The starting design was an 82-residue minibinder that laid its first helix across a largely helical face of its target, a Gnk2-homologous domain of cysteine-rich receptor-like protein kinase 2 from Arabidopsis thaliana. All structures and outcomes here came from a predictive model, not from experiment, and real binding may differ.

Target sequence: ARAVKVTCSPLLEHNETAYVPNFVATMEKISTQVQTSGFGVALTGTGPDANYGLAQCYGDLPLNDCVLCYAEARTMLPQCYPQNGGRIFLDGCFMRAENYSF

Starting binder sequence: MKKLSKSSKLDKEFQKFEIYFFFEIVKAKKLKKISDEDVKQLEDIKDEMADKIKNKKYSEETLKELKRRKEEVLSRIRKENQ

In the middle of the contact, the binder's Ile19 rested against the target's Phe23, Val24, Met27 and Arg74, and the binder's own Phe23 sat among target Tyr19, Val20, Phe23, Pro78 and Tyr81. On one flank, binder Lys16 and Tyr20 covered target Val24, with Tyr20 also reaching Val20. On the other, binder Phe22 lay over target Thr75 and Pro78.

Toward the start of the helix, binder Lys12 leaned on target Glu28 and binder Gln15 on target Arg74, while binder Glu18 formed a salt bridge with that arginine and touched Thr75. Farther along, binder Lys27 paired with target Glu16 and lay against Tyr81, whose backbone made a hydrogen bond with binder Lys30. Every edit below was made in the binder and judged against the template, meaning the best design up to that round.

Round 1 combined Lys16→Glu/Tyr20→Ala/Lys27→Arg and was predicted to diminish binding greatly. The model could no longer place the binder with confidence, so there were no new contacts to read. Alanine removed the ring that had covered target Val20 and Val24, glutamate reversed a charge beside Val24, and arginine kept the charge facing target Glu16 but changed its shape. Any of these could have contributed, and the starting design remained the template.

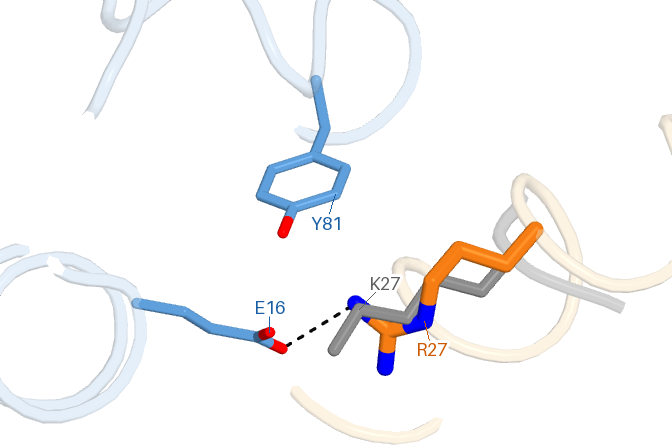
Lys27→Arg near target Glu16 and Tyr81, with the old side chain in gray, the new one in orange and the target's residues in blue. Only one of the repeated predictions is pictured each time, with dashes for its possible hydrogen bonds; the text goes by what most predictions agree on, which may be fewer bonds.

In round 2, Gln15→Trp/Lys16→His/Lys27→Val was expected to hurt badly. Again no reliable binding arrangement emerged. Valine could not reproduce the salt bridge from Lys27 to target Glu16, tryptophan brought a large ring to the spot beside target Arg74, and histidine replaced the flexible chain that had lain on target Val24. These were all plausible costs, but they could not be separated, and the edits were dropped.

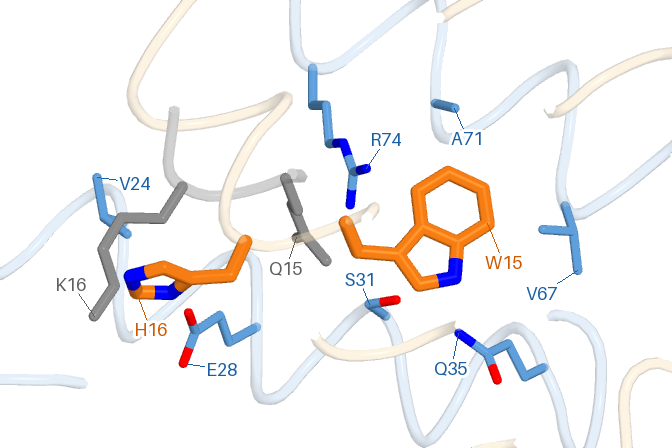
Gln15→Trp/Lys16→His, with target residues including Val24, Glu28 and Arg74.

Round 3 made the single edit Ile19→Arg, and predicted binding fell sharply. Isoleucine had nestled against target Phe23, Val24, Met27 and Arg74, whereas the arginine variant had no dependable position on the target. The likely reason was that a charged group is costly to bury among nonpolar side chains, especially next to another positive charge such as Arg74. The template kept Ile19.

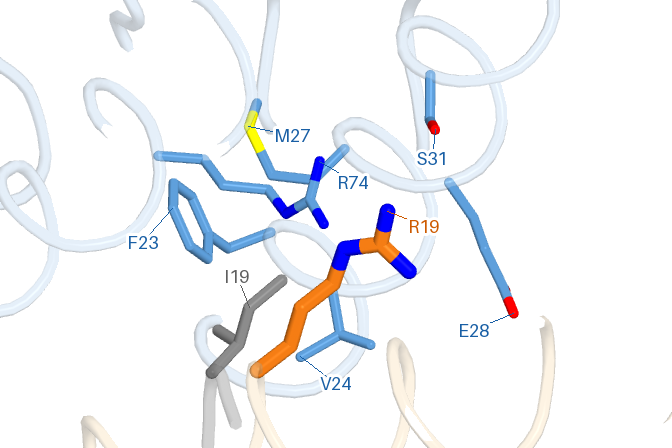
Ile19→Arg among target Phe23, Val24, Met27 and Arg74.

Gln15→Asn/Phe22→Ala/Ala50→Lys, in round 4, was predicted to boost binding. Glutamine had only rested on target Arg74, while the shorter asparagine kept that contact and added a hydrogen bond. Alanine still touched target Thr75 and Pro78 despite the loss of the ring, and binder Val26 now met target Gln79. On the second helix, Lys50 just reached target Glu72, where alanine had made no lasting contact. A better polar fit, a closer approach of the helix or the added charge could each have helped, so the credit belonged to the set. All three edits entered the template.

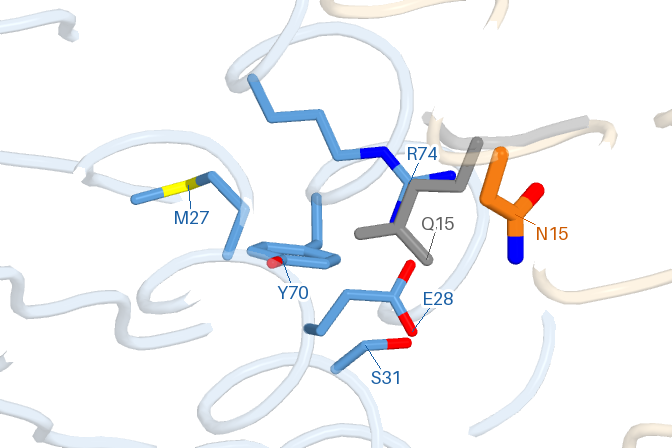
Gln15→Asn, with target Arg74 and the nearby Met27, Glu28, Ser31 and Tyr70.

Round 5 brought Asp11→Glu, which was expected to help. Aspartate had had no stable partner on the target, and glutamate, longer by one carbon, grazed target Gln35. So faint a contact hardly explained the gain. Glutamate generally suits a helix better than aspartate, so a steadier first helix may have played a part. Glu11 was carried forward.

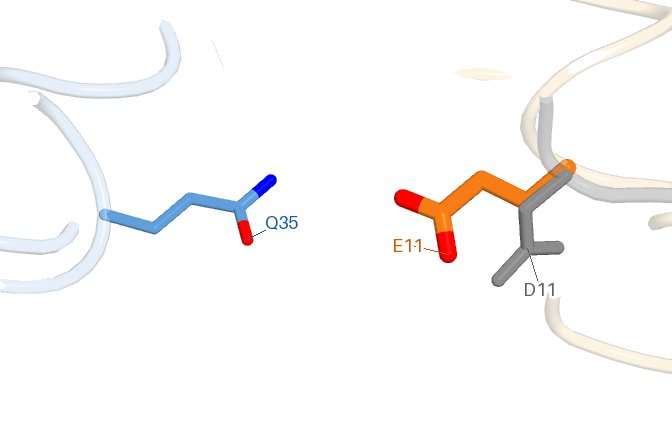
Asp11→Glu beside target Gln35.

For round 6 the edits were Lys12→Glu/Tyr20→Pro/Lys30→Arg, and together they were predicted to diminish binding severely. Lys12 had formed a salt bridge with target Glu28 in this template, and glutamate made no lasting contact in its place. Binder Asn15 also stopped resting on target Arg74. Yet Pro20 still touched target Val20 and Val24, Arg30 bonded to the backbone of target Gln79 as well as Tyr81, and binder Lys50 gained a salt bridge with target Glu72.

Proline was a natural suspect, because it lacks the backbone NH needed for a helical hydrogen bond and here it fell in the middle of the binding helix. The round did not isolate it, however, and none of the edits was kept.

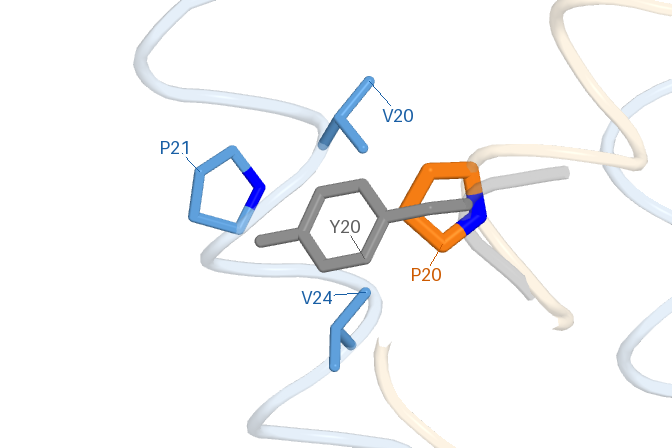
Tyr20→Pro against target Val20, Pro21 and Val24.

A large loss of binding was predicted for Phe23→Ile in round 7. The binder's phenylalanine had reached target Tyr19, Val20, Phe23, Pro78 and Tyr81. Isoleucine held on to Val20 and Pro78 but lost every aromatic partner, and binder Ile19 slipped away from target Met27. Being hydrophobic was apparently not enough, as a short, branched side chain could not span a pocket lined with rings. The template was unchanged.

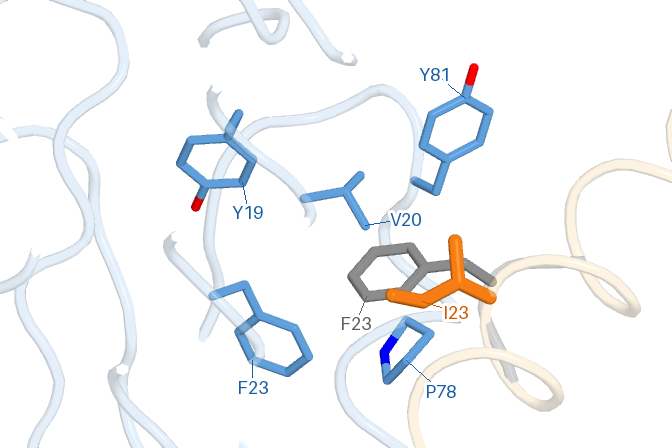
Phe23→Ile among target Tyr19, Val20, Phe23, Pro78 and Tyr81.

Round 8 put Phe23→Trp at the same position, and this was expected to hurt, though less than isoleucine. Tryptophan kept all of phenylalanine's partners, and binder Val26, Lys27 and Lys30 added packing against target Pro78, Glu16 and Tyr81, respectively. The contacts alone therefore did not explain the loss. Taken together, the two variants suggested a pocket that preferred an aromatic ring of phenylalanine's size, with the larger indole fitting less comfortably. Phe23 stayed.

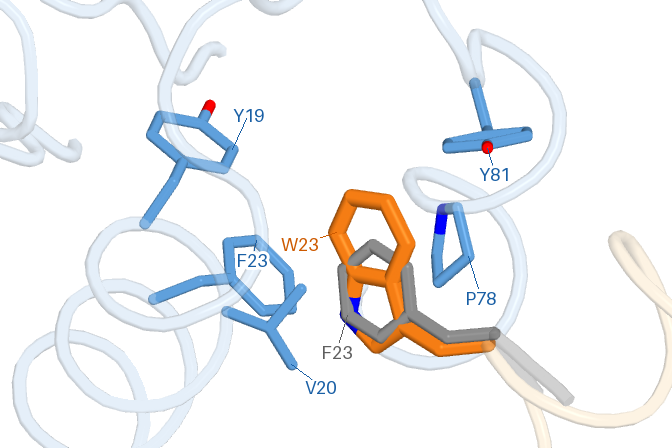
Phe23→Trp with target Tyr19, Val20, Phe23, Pro78 and Tyr81 around it.

Lys54→Ile, on the second helix, left predicted binding about the same in round 9. Both side chains lay against target Leu68, and binder Lys50 picked up a hydrogen bond to the backbone of target Ala71. The carbon chain of lysine probably already supplied what this nonpolar contact needed. The edit was not adopted.

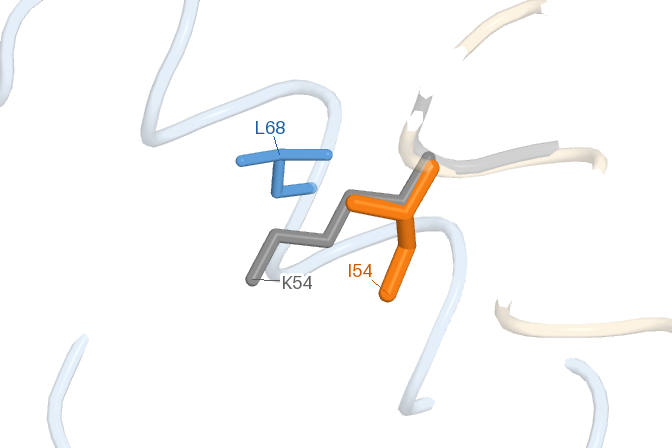
Lys54→Ile next to target Leu68.

Round 10 tested Ala22→Pro, which was predicted to diminish binding strongly. Proline touched target Thr75 and Pro78 just as alanine had, but binder Lys16 lost target Val24 and binder Val26 lost target Gln79. Losses on both sides of the edit suggested that the helix had bent or shifted, as would be expected when proline interrupts its backbone hydrogen bonds. Alanine remained in the template.

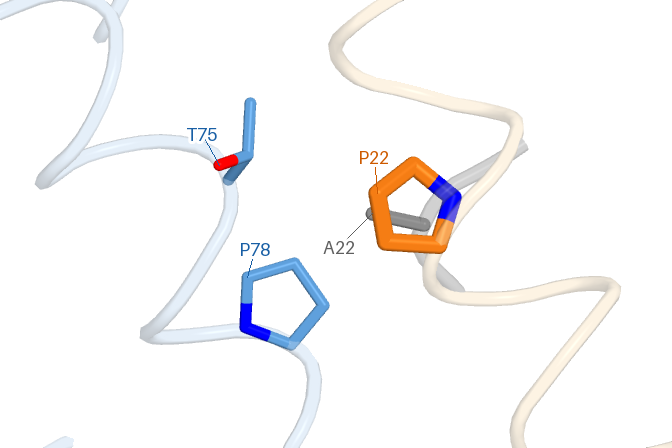
Ala22→Pro over target Thr75 and Pro78.

In round 11, Lys12→Glu was made on its own and was expected neither to help nor to hurt. The salt bridge with target Glu28 gave way to two negative charges close together, while binder Lys50 gained a salt bridge with target Glu72. The pair at the edge of the interface may have been worth little, since water screens exposed charges, or the new bridge may have compensated. Either way, the large loss in round 6 now seemed to require the edit at position 20, the one at 30, or both. Lys12 was retained.

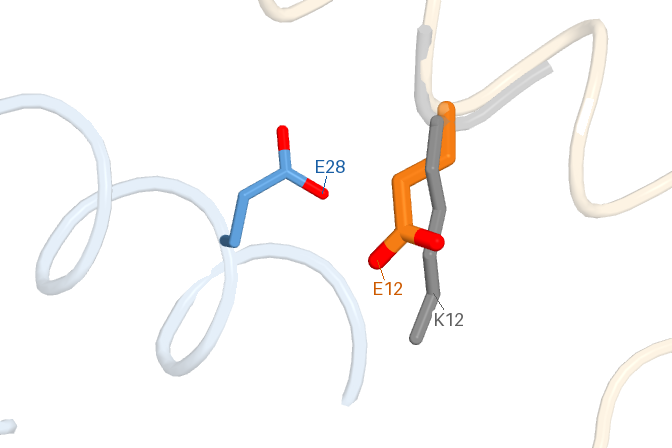
Lys12→Glu facing target Glu28.

Tyr20→Leu followed in round 12, with no appreciable change in predicted binding. Tyrosine had covered target Val20 and Val24, and leucine touched only Val24. Unlike binder position 23, this site apparently did not need a ring, and a sizeable nonpolar side chain that suited the helix was enough. The template kept its tyrosine.

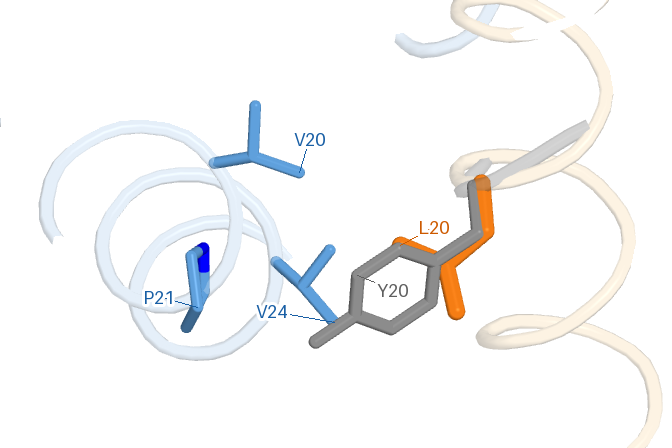
Tyr20→Leu near target Val20, Pro21 and Val24.

Round 13 introduced Leu31→Phe, and the edit was predicted to boost binding. Leucine had made no consistent contact with the target, but phenylalanine settled against Tyr81 and Pro82 in a target loop. Binder Lys30 also gained a hydrogen bond to the backbone of target Gln79. Aromatic rings pack well against both tyrosine and proline, so the gain probably came from extending the nonpolar interface onto this loop. The design with Phe31 became the template.

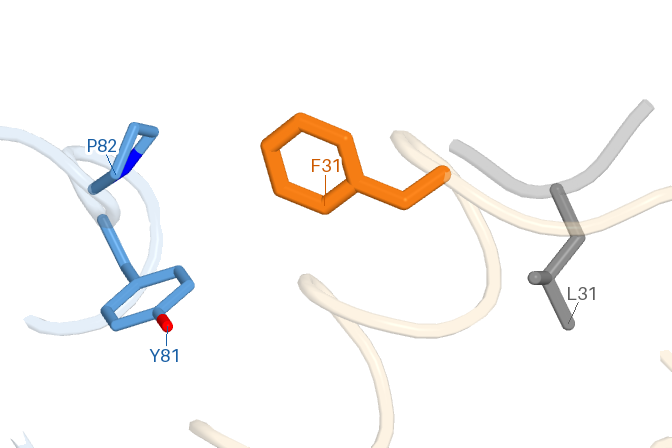
Leu31→Phe beside target Tyr81 and Pro82.

With Met49→Val in round 14, binding was expected to stay much as it was. Neither side chain at this second-helix position engaged the target, and any effect on the binder's own fold did not show in the outcome. Met49 was left in place.

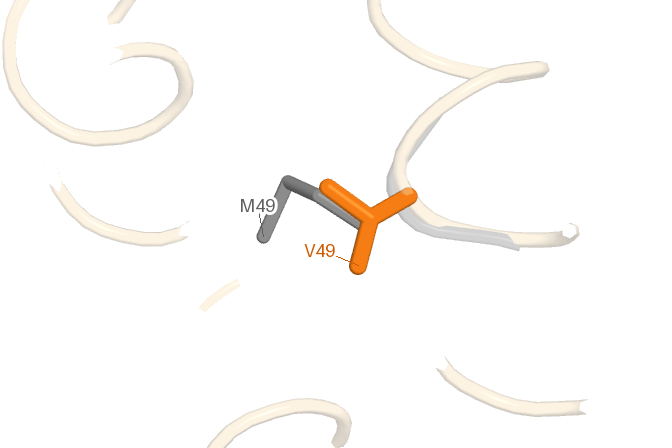
Met49→Val, with no target residue close enough to be drawn.

Round 15 tried Ser7→Phe, which made no real difference to predicted binding. Neither serine nor phenylalanine had a steady hold on the target, although binder Lys12 regained its packing and salt bridge with target Glu28. An added ring evidently offered little without a surface to lie on, and the Lys12 pair again seemed to count for little. The edit was set aside.

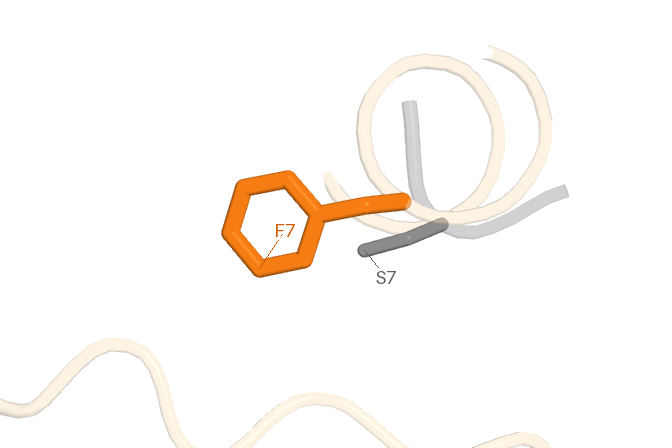
Ser7→Phe, with no target residue near enough to show.

Ala22→Gln/Phe31→Tyr/Lys54→Tyr made up round 16 and was expected to hurt. Gln22 still touched target Thr75 and Pro78, and Tyr54 still touched target Leu68. Tyr31 kept target Tyr81 but lost Pro82, and binder Val26 lost a contact it had with Tyr81 in this template. The weaker grip on the loop offered one explanation, though it could have arisen from the added hydroxyl at position 31 or from the extra bulk at 22 or 54. The template did not change.

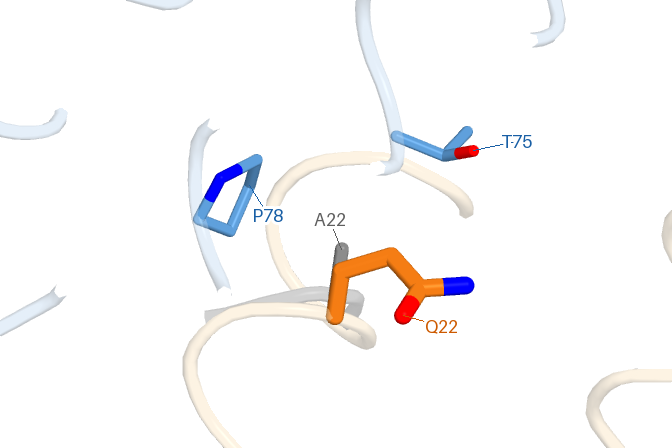
Ala22→Gln against target Thr75 and Pro78.

In round 17, Asp36→Glu was predicted to leave binding essentially unaltered. This second-helix position had no regular contact with the target before or after. The same substitution had been favorable at position 11, a reminder that the value of an edit depends on its surroundings. Asp36 was kept.

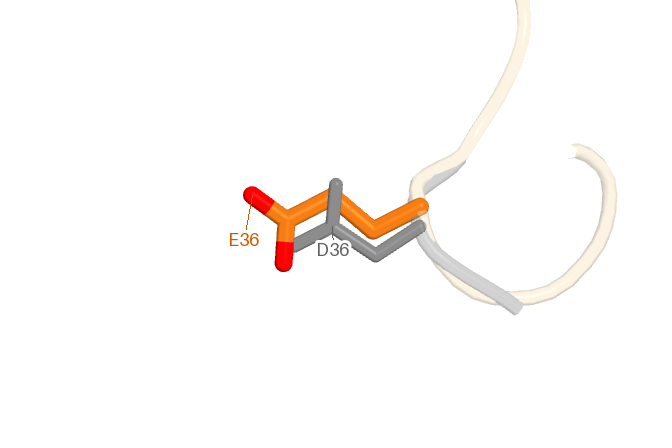
Asp36→Glu, with no target residue within drawing range.

Round 18 combined Glu18→Gln/Ile19→Phe/Phe31→Tyr, and the set was predicted to diminish binding greatly. Neutral Gln18 still touched target Thr75 but gave up the salt bridge with Arg74. Phe19 met the same target residues as isoleucine, yet the binder's Phe23 lost target Tyr19, perhaps because the larger neighbor displaced it. As in round 16, Tyr31 missed target Pro82 and binder Val26 lost target Tyr81. That repetition pointed to tyrosine as the source of the changes at the loop, but how much each edit cost remained unknown. None was carried forward.

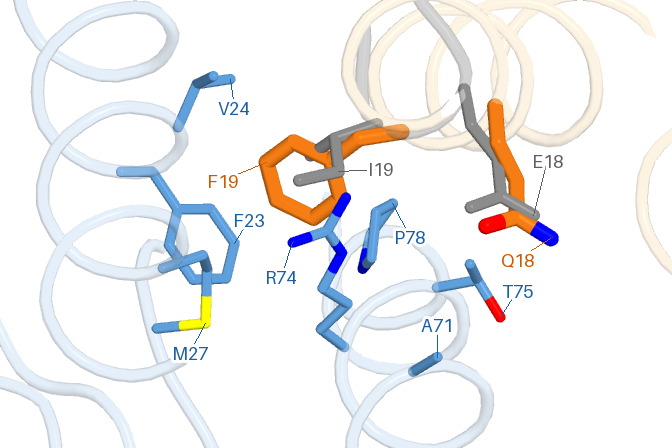
Glu18→Gln/Ile19→Phe, with target Phe23, Val24, Met27, Arg74 and Thr75 among the surrounding residues.

The best design overall was the template from round 13, carrying Asp11→Glu/Gln15→Asn/Phe22→Ala/Leu31→Phe/Ala50→Lys. It was predicted to bind far better than the starting design, and its interface was modelled with confidence.

Final binder sequence: MKKLSKSSKLEKEFNKFEIYFAFEIVKAKKFKKISDEDVKQLEDIKDEMKDKIKNKKYSEETLKELKRRKEEVLSRIRKENQ

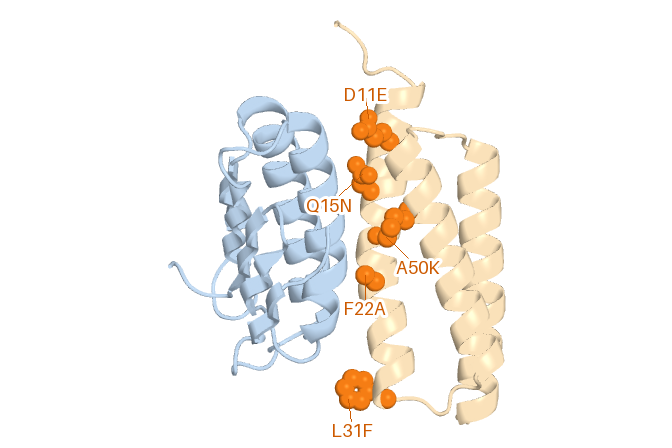
The whole final complex, with the target in pale blue, the binder in pale orange and the side chains that differ from the start as orange spheres.

For this target, the predictions favored an unbroken helix with a closely fitted nonpolar center. Binder position 19 suited isoleucine, against target Phe23, Val24, Met27 and Arg74. Position 23 suited phenylalanine, in the pocket formed by target Tyr19, Val20, Phe23, Pro78 and Tyr81. Phenylalanine at 31 extended the interface onto target Tyr81 and Pro82, with binder Val26 alongside on Gln79 and Tyr81. Alanine sufficed at 22, position 20 accepted tyrosine or leucine, and position 54 accepted lysine or isoleucine against target Leu68.

Around that center, the favored design placed Asn15 and Glu18 on target Arg74, Lys27 on target Glu16, Lys30 on the backbone of target Gln79 and Tyr81, and Lys50 on target Glu72, although none of these was tested alone. Glutamate was preferred to aspartate at 11, while the edits at 7, 12, 36 and 49 made little difference on their own. The predictions argued against arginine at 19, a smaller or larger side chain at 23, and proline within the binding helix, and less certainly against tyrosine at 31.